The surface that this nanobody covered, on a glutaredoxin domain-containing protein from Gammaproteobacteria, took in the exposed edge of a β-strand, the turn leading into it and one face of a neighbouring helix.

This was the target: MSIIRFILGRIILILNQLTLPKPVARTAEQQIQINQLTQQLSLYEMLACPYCVKVRREFFRLGLNITTVDVKKNPAEMDRLVQHGGKFQVPCLKIVAQDDTIWLYESEQIIQHVHALLET

And this was the starting nanobody: QVQLQESGGGLVQPGGSLRLSCAASGRTSSNYVAGWFRQAPGKGREFVASILSPSDITDYTDSVKGRFTISRDNAKNTMYLQMNNLKPEDTATYYCARSRTSFGRGGDEGIDHWGQGTQVTVSS

Here is the predicted structure of the unmutated complex.
Amino acid sequence: MSIIRFILGRIILILNQLTLPKPVARTAEQQIQINQLTQQLSLYEMLACPYCVKVRREFFRLGLNITTVDVKKNPAEMDRLVQHGGKFQVPCLKIVAQDDTIWLYESEQIIQHVHALLET
Amino acid sequence: QVQLQESGGGLVQPGGSLRLSCAASGRTSSNYVAGWFRQAPGKGREFVASILSPSDITDYTDSVKGRFTISRDNAKNTMYLQMNNLKPEDTATYYCARSRTSFGRGGDEGIDHWGQGTQVTVSS
Repeated sequence: MSIIRFILGRIILILNQLTLPKPVARTAEQQIQINQLTQQLSLYEMLACPYCVKVRREFFRLGLNITTVDVKKNPAEMDRLVQHGGKFQVPCLKIVAQDDTIWLYESEQIIQHVHALLET
Repeated sequence: QVQLQESGGGLVQPGGSLRLSCAASGRTSSNYVAGWFRQAPGKGREFVASILSPSDITDYTDSVKGRFTISRDNAKNTMYLQMNNLKPEDTATYYCARSRTSFGRGGDEGIDHWGQGTQVTVSS
């Protein structure tokens, strides 16, 4: 295990915490509706991955309560990501629907998807 | 289960336009990734454009941004690629595709369903 990667990960997490964006203000009723829109989403991630931090920062700014799955801490979930998504890559947004499940890779596409979801 | 049929290819002069269509039939899902790939002679298939159903989030390879527009018509189960300002390097067989996984930029990784292809030739 690289000590350099560990130190860089700690720096990223510290800088993220110190620079968190201001979240969107909502009423409790509005937040319940937002939580219902996002309850079928799961973000497959690694805590210190910069692209994962980018996505989590936008989720925080938008006030989204999306389940996160840390694939370093959950080997079974890493296997599911590779088997069903097709590649070992994070961040990946798992989107569950009644008729199928979508595995959406790429931080920019994930961010665009949740923006589109909020506009409906 | 899902069958994809392309149409709209042809011969066009540089600077011209074509609109490709991809009709889907069979068992379909409301939640999918759809898009276009192309293959020039002697090259592998490359990503061109994608659209996510139902959010309509689009993506394009850099060489076609600003010239190509992907869209869909849910009532007709049809996806379109409007190709404007065509160049000789756009000459290829164009394939529509559907997937449960977002498309990779490098190739056809993870694609569930392919069409048969339609030829686009840009020549003076």

Numbering ran sequentially along each chain, without an antibody scheme. Nothing was measured: all structures were predicted, and each outcome came from comparing computed interfaces.

The first mutant had aspartate in place of Ser55, glutamine in place of Asp59 and phenylalanine in place of Ser99. Ser55 and Asp59 had hydrogen-bonded to target His113 and Gln109 respectively, while Ser99 had grazed target Ile102. Together, the mutations greatly weakened predicted binding. No reliable pose emerged, and no single change could be blamed.

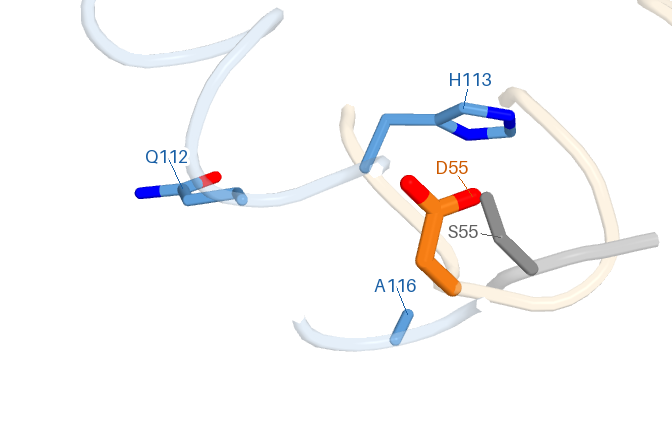
Aspartate in place of Ser55 near Gln112, His113 and Ala116, with the old side chain gray, the new one orange and target residues blue. Only one of the repeated predictions is pictured each time, with dashes for its possible hydrogen bonds; the discussion ignores those that don't recur across predictions.

Next came glycine in place of Asn31, which had rested against target Ala97 and Ile102. Predicted affinity stayed about level with the starting design, which remained the current lead. Glycine only brushed those residues, and neighbouring hydrogen bonds to target Asp99 disappeared, suggesting that these CDR1 contacts contributed little.

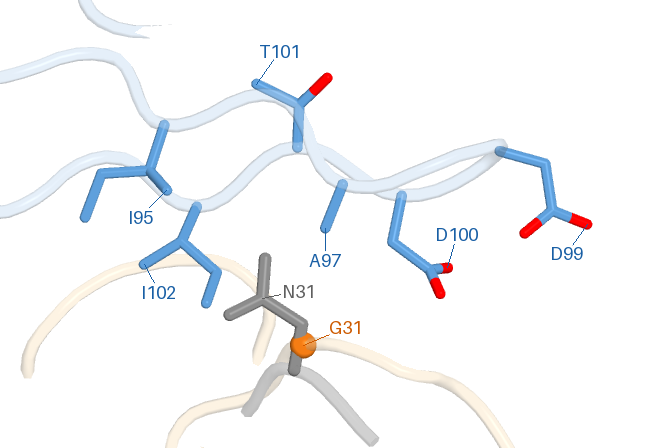
Glycine in place of Asn31, near target Ala97, Asp99, Asp100 and Ile102.

In CDR2, isoleucine went in place of Pro54, which had made no lasting contact. Against the current lead, this likely won on binding by a wide margin, and it was kept. Ile54 packed against target Ile95, Ile102 and His113, while CDR1 exchanged its hydrogen bonds to target Asp99 for others to Asp100 and Ala97. The gain probably came from covering a hydrophobic patch between strands and helix.

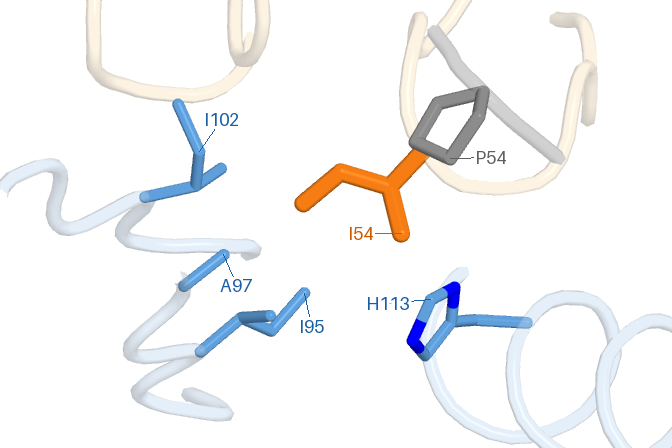
Isoleucine in place of Pro54, near target Ile95, Ala97, Ile102 and His113.

Then came methionine in place of Thr58, which had skimmed target Gln109 and Gln112. It weakened predicted binding and was dropped. Methionine hardly reached Gln112, and binder Ile57 lost its packing on target Gln109, so the longer side chain may have unsettled its neighbour for no return.

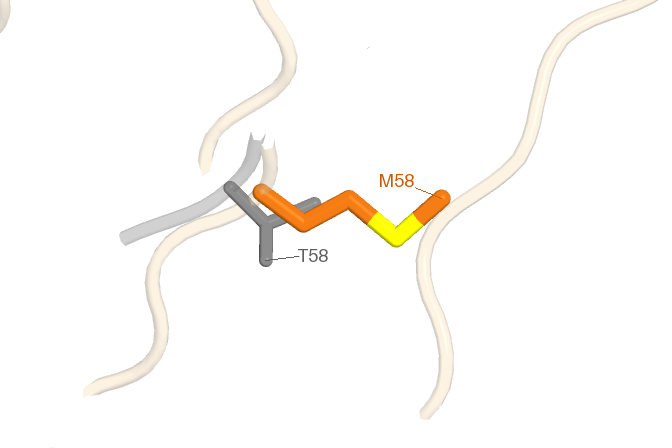
Methionine in place of Thr58, with no target residue close enough to draw.

In CDR3, glutamate went in place of Gly104, which had lightly touched target Lys87. Modelled affinity was essentially unchanged, and the current lead stayed. Glutamate formed a salt bridge with that lysine, but such pairs often barely repay the cost of shedding water, which may have been the case here.

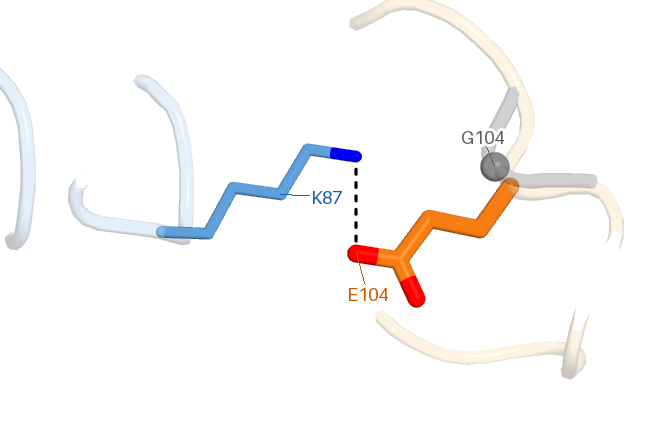
Glutamate in place of Gly104, beside target Lys87.

Another mutant put threonine in place of Ser55, which had both packed against target His113 and hydrogen-bonded to it. It likely beat the current lead on binding and was carried forward. Threonine preserved those contacts and also reached target Ala116 and Leu117. Presumably its hydroxyl served the histidine while its extra methyl group met the nonpolar part of the helix.

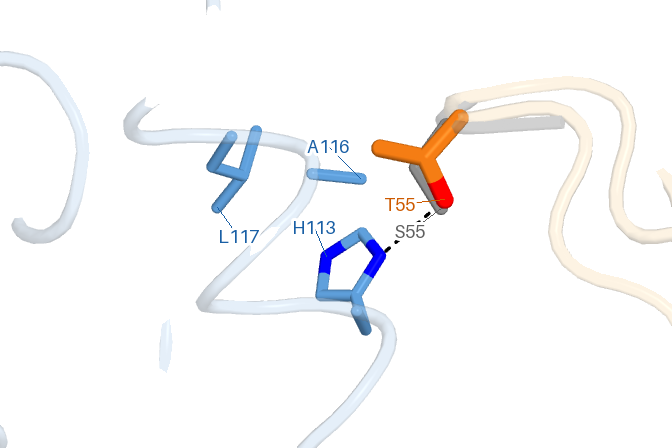
Threonine in place of Ser55, near target His113, Ala116 and Leu117.

Proline was then tried in place of Ser102. That serine had paired backbone to backbone with target Trp103, leaned on Leu104 and hydrogen-bonded to the backbone of Tyr105. The mutation sharply weakened predicted binding and was discarded. The complex could no longer be modelled with confidence. Proline has no backbone amide hydrogen and restricts the chain's shape, so it probably broke the pairing along the strand edge.

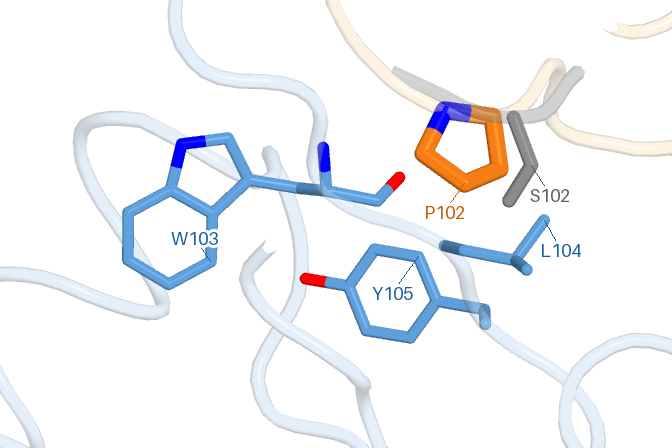
Proline in place of Ser102, laid onto the earlier pose beside target Trp103, Leu104 and Tyr105.

Glycine in place of Asn31 came up again, now in a design where the asparagine lay against target Ala97. Predicted affinity roughly matched the current lead, which was retained. The glycine backbone hydrogen-bonded to target Asp100, perhaps making up for the missing side chain.

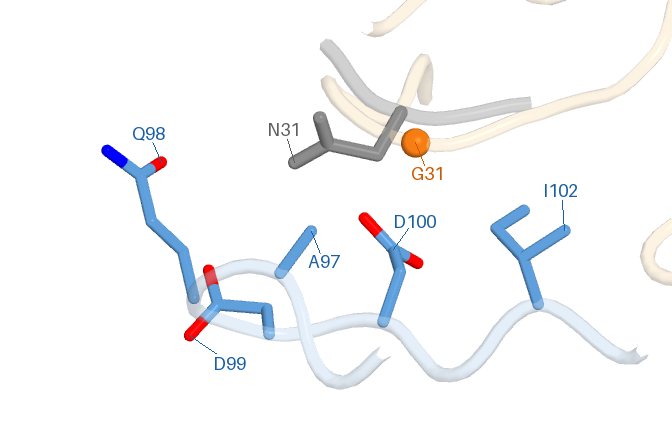
Glycine in place of Asn31, near target Ala97, Gln98, Asp99 and Asp100.

The next mutant combined tyrosine in place of Ser30, alanine in place of Asn31 and tyrosine in place of Gly110. Ser30 had hydrogen-bonded to target Asp99, Asn31 had rested on target Ala97, and Gly110 had lacked a steady partner. The trio likely won on binding, and it became the current lead. Tyr30 lay against target Ala97 and Gln98, Ala31 against target Asp100 and Ile102, and both backbones hydrogen-bonded to Asp100. Tyr110 packed against target Gly86 and bonded to its backbone. A broader footprint was a plausible reason, though no one mutation could take the credit.

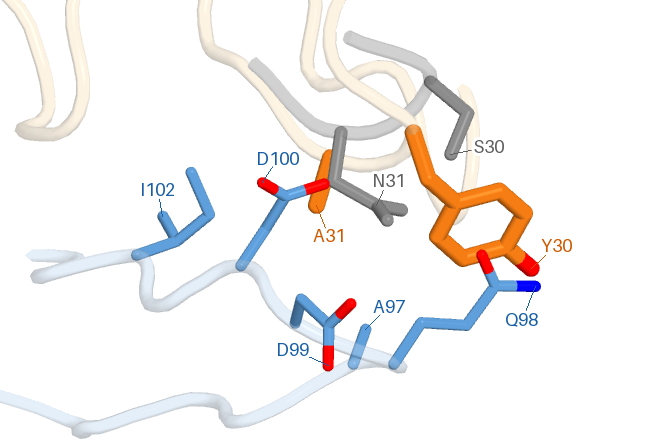
Alanine in place of Asn31 and tyrosine in place of Ser30, near target Ala97, Gln98, Asp100 and Ile102.

Aspartate followed in place of Ser102, the serine lying along target Trp103, Leu104 and Tyr105. This weakened computed binding, so serine stayed. The backbone pairing survived, and there were even new contacts, but the carboxylate sat close to target Glu106. Repulsion between the two acids probably outweighed those additions.

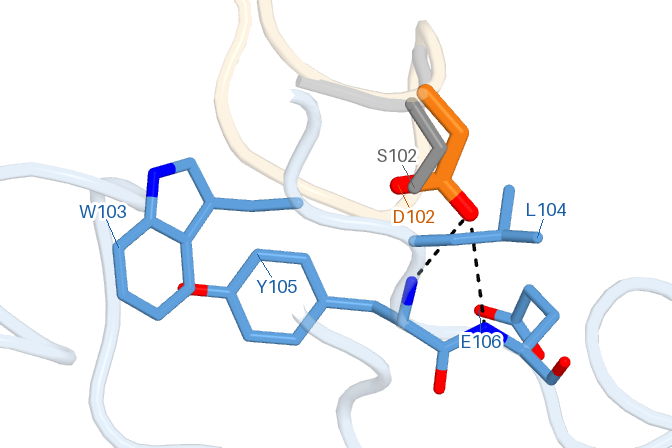
Aspartate in place of Ser102, beside target Trp103, Leu104, Tyr105 and Glu106.

Then came phenylalanine in place of Tyr32, isoleucine in place of Leu52 and lysine in place of Thr58. Tyr32 had grazed target Ile102, Leu52 had packed against target Ile102 and His113, and the Thr58 backbone had bonded to target Gln109. Predicted affinity fell below the current lead, and the set was dropped. Phe32 still only grazed its partner, Ile52 shifted to target Leu104, and Lys58 lost the backbone bond, although binder Asp59 gained a bond to Gln109. The rearranged CDR2 contacts may have been responsible, but the mutations were not tested separately.

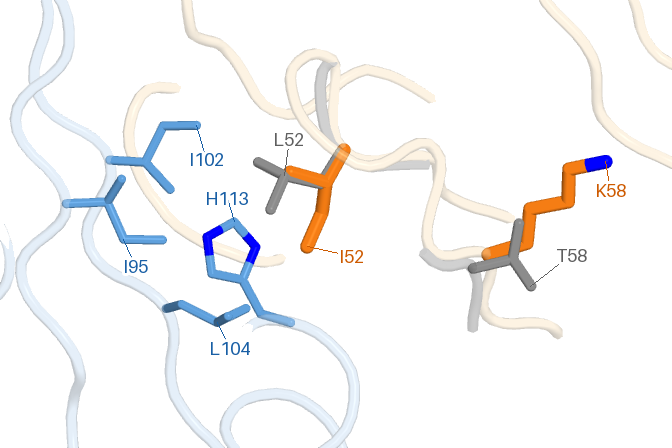
Isoleucine in place of Leu52 and lysine in place of Thr58, with target Ile95, Ile102, Leu104 and His113.

Aspartate was next put in place of Thr55, which had contacted target His113, Ala116 and Leu117. Against the current lead, it likely lost on binding and was set aside. It kept the hydrogen bond to His113 and the contact with Ala116, but no longer packed against His113 or Leu117. A charged group seemed a poor match for this partly nonpolar spot.

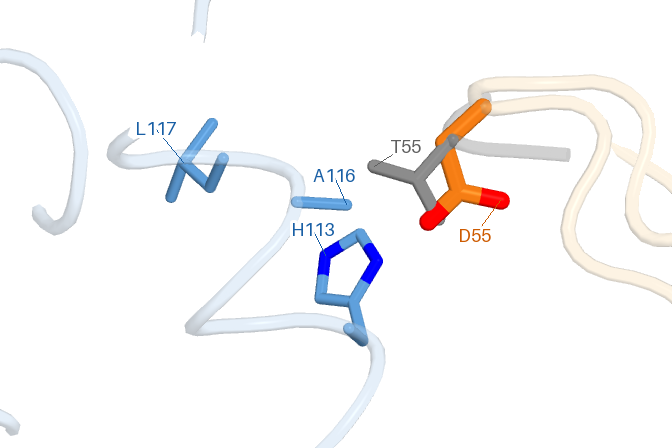
Aspartate in place of Thr55, near target His113, Ala116 and Leu117.

Back in CDR1, glutamate went in place of Ser29, which had just brushed target Asp100. This had no appreciable effect on predicted binding and was not kept. Glutamate packed against Asp100, and binder Tyr110 lost its hydrogen bond to target Gly86. The contacts did not explain why neither the like charges nor that loss mattered.

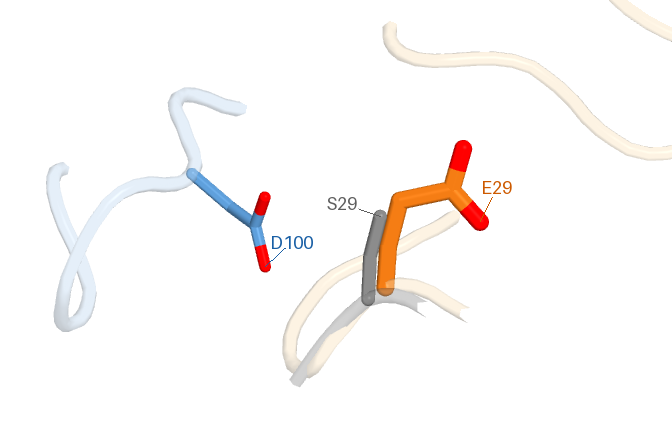
Glutamate in place of Ser29, beside target Asp100.

Phenylalanine was then tried in place of Ile54, which by now packed mainly against target His113. Expected affinity diminished relative to the current lead, so isoleucine stayed. The ring reached target Ile95, Ala97 and His113, but binder Ile57 came away from target Gln109. The patch apparently suited a medium-sized aliphatic group better than a bulky ring.

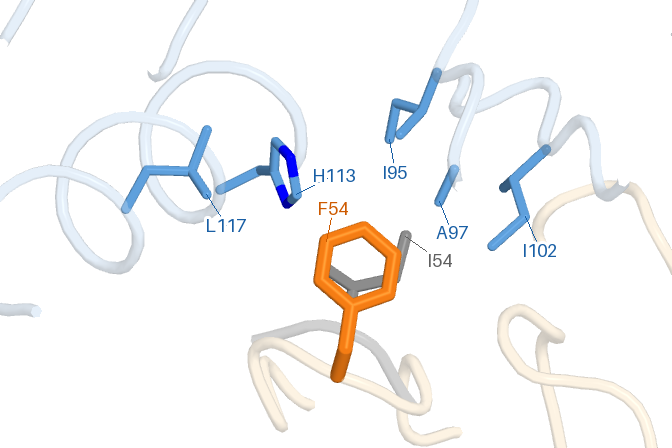
Phenylalanine in place of Ile54, near target Ile95, Ala97, Ile102, His113 and Leu117.

Another mutant carried asparagine in place of Ile57, asparagine in place of Ser99 and tryptophan in place of Arg100. Ile57 had lain across target Gln109, Gln112 and His113, Ser99 had skimmed target Ile102, and Arg100 had paired backbones with target Trp103. It likely lost heavily to the current lead on binding and was discarded. No dependable pose remained to show why, although losing hydrophobic packing on the helix was one possibility.

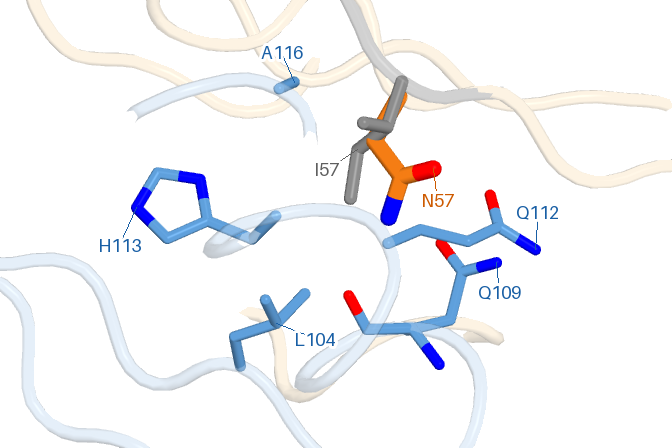
Asparagine in place of Ile57, laid onto the earlier pose near target Gln109, Gln112 and His113.

Arginine then went in place of Ser29, with its glancing contact to target Asp100. It left predicted binding much the same, and serine stayed. Arginine made a salt bridge with Asp100 and a hydrogen bond to the backbone of target Thr101. Since neither charge had made a difference, this position probably lay on a tolerant, water-exposed rim.

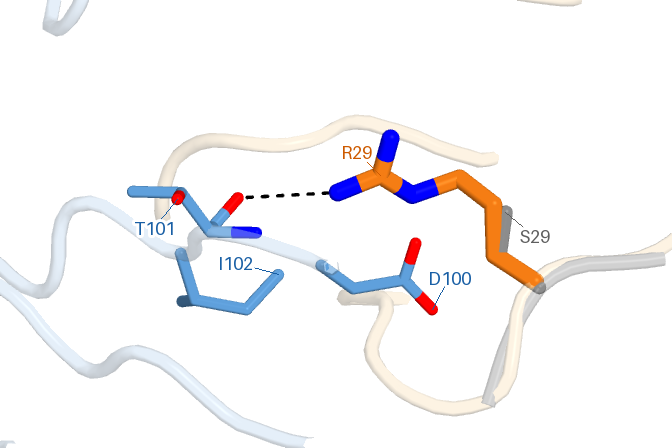
Arginine in place of Ser29, near target Asp100, Thr101 and Ile102.

A further mutant had isoleucine in place of Leu52, valine in place of Ile57 and proline in place of Asp59. Leu52 had touched target Ile102 and His113, Ile57 had spanned target Gln109, Gln112 and His113, and Asp59 had rested on Gln109. Predicted affinity declined from the current lead, and the set was not adopted. Ile52 again moved to target Leu104, Val57 held only Gln112, and Pro59 scarcely met Gln109. Thinner packing along the helix was the probable cause, with each mutation's share unknown.

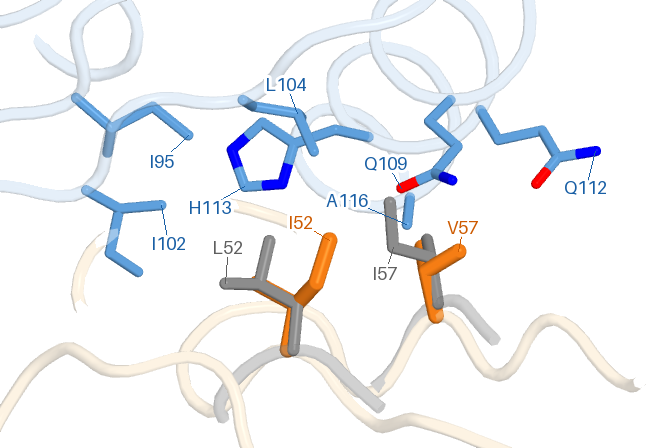
Valine in place of Ile57 and isoleucine in place of Leu52, near target Ile102, Leu104, Gln109, Gln112 and His113.

The best design overall therefore carried Tyr30, Ala31, Ile54, Thr55 and Tyr110. Its interface was confidently modelled, and it was predicted to bind far better than the starting nanobody.

This was its sequence: QVQLQESGGGLVQPGGSLRLSCAASGRTSYAYVAGWFRQAPGKGREFVASILSITDITDYTDSVKGRFTISRDNAKNTMYLQMNNLKPEDTATYYCARSRTSFGRGGDEYIDHWGQGTQVTVSS

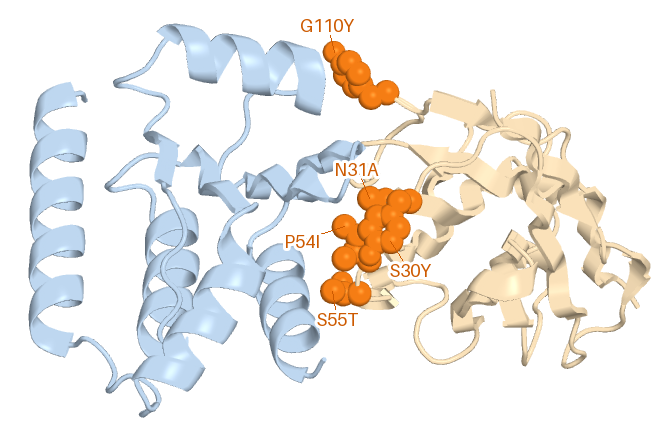
The whole final complex, with the target pale blue, the binder pale orange and the side chains that differ from the start as orange spheres.

So what did this target want from a binder? In CDR2, the predictions favored aliphatic packing around target His113. The clearest gains came from isoleucine at binder position 54 and from threonine, with both a hydroxyl and a methyl group, at 55. Leu52 and Ile57 also seemed worth keeping, though they were changed only in combinations. In CDR3, the predictions favored backbone pairing of positions 100 and 102 with target Trp103, and a small, neutral serine at 102. Tyr30, Ala31 and Tyr110 helped as a group, whereas new salt bridges from positions 29 and 104 brought no clear benefit. The binder residues that the predictions argued against were phenylalanine at 54, aspartate at 55, methionine at 58, and aspartate or, above all, proline at 102.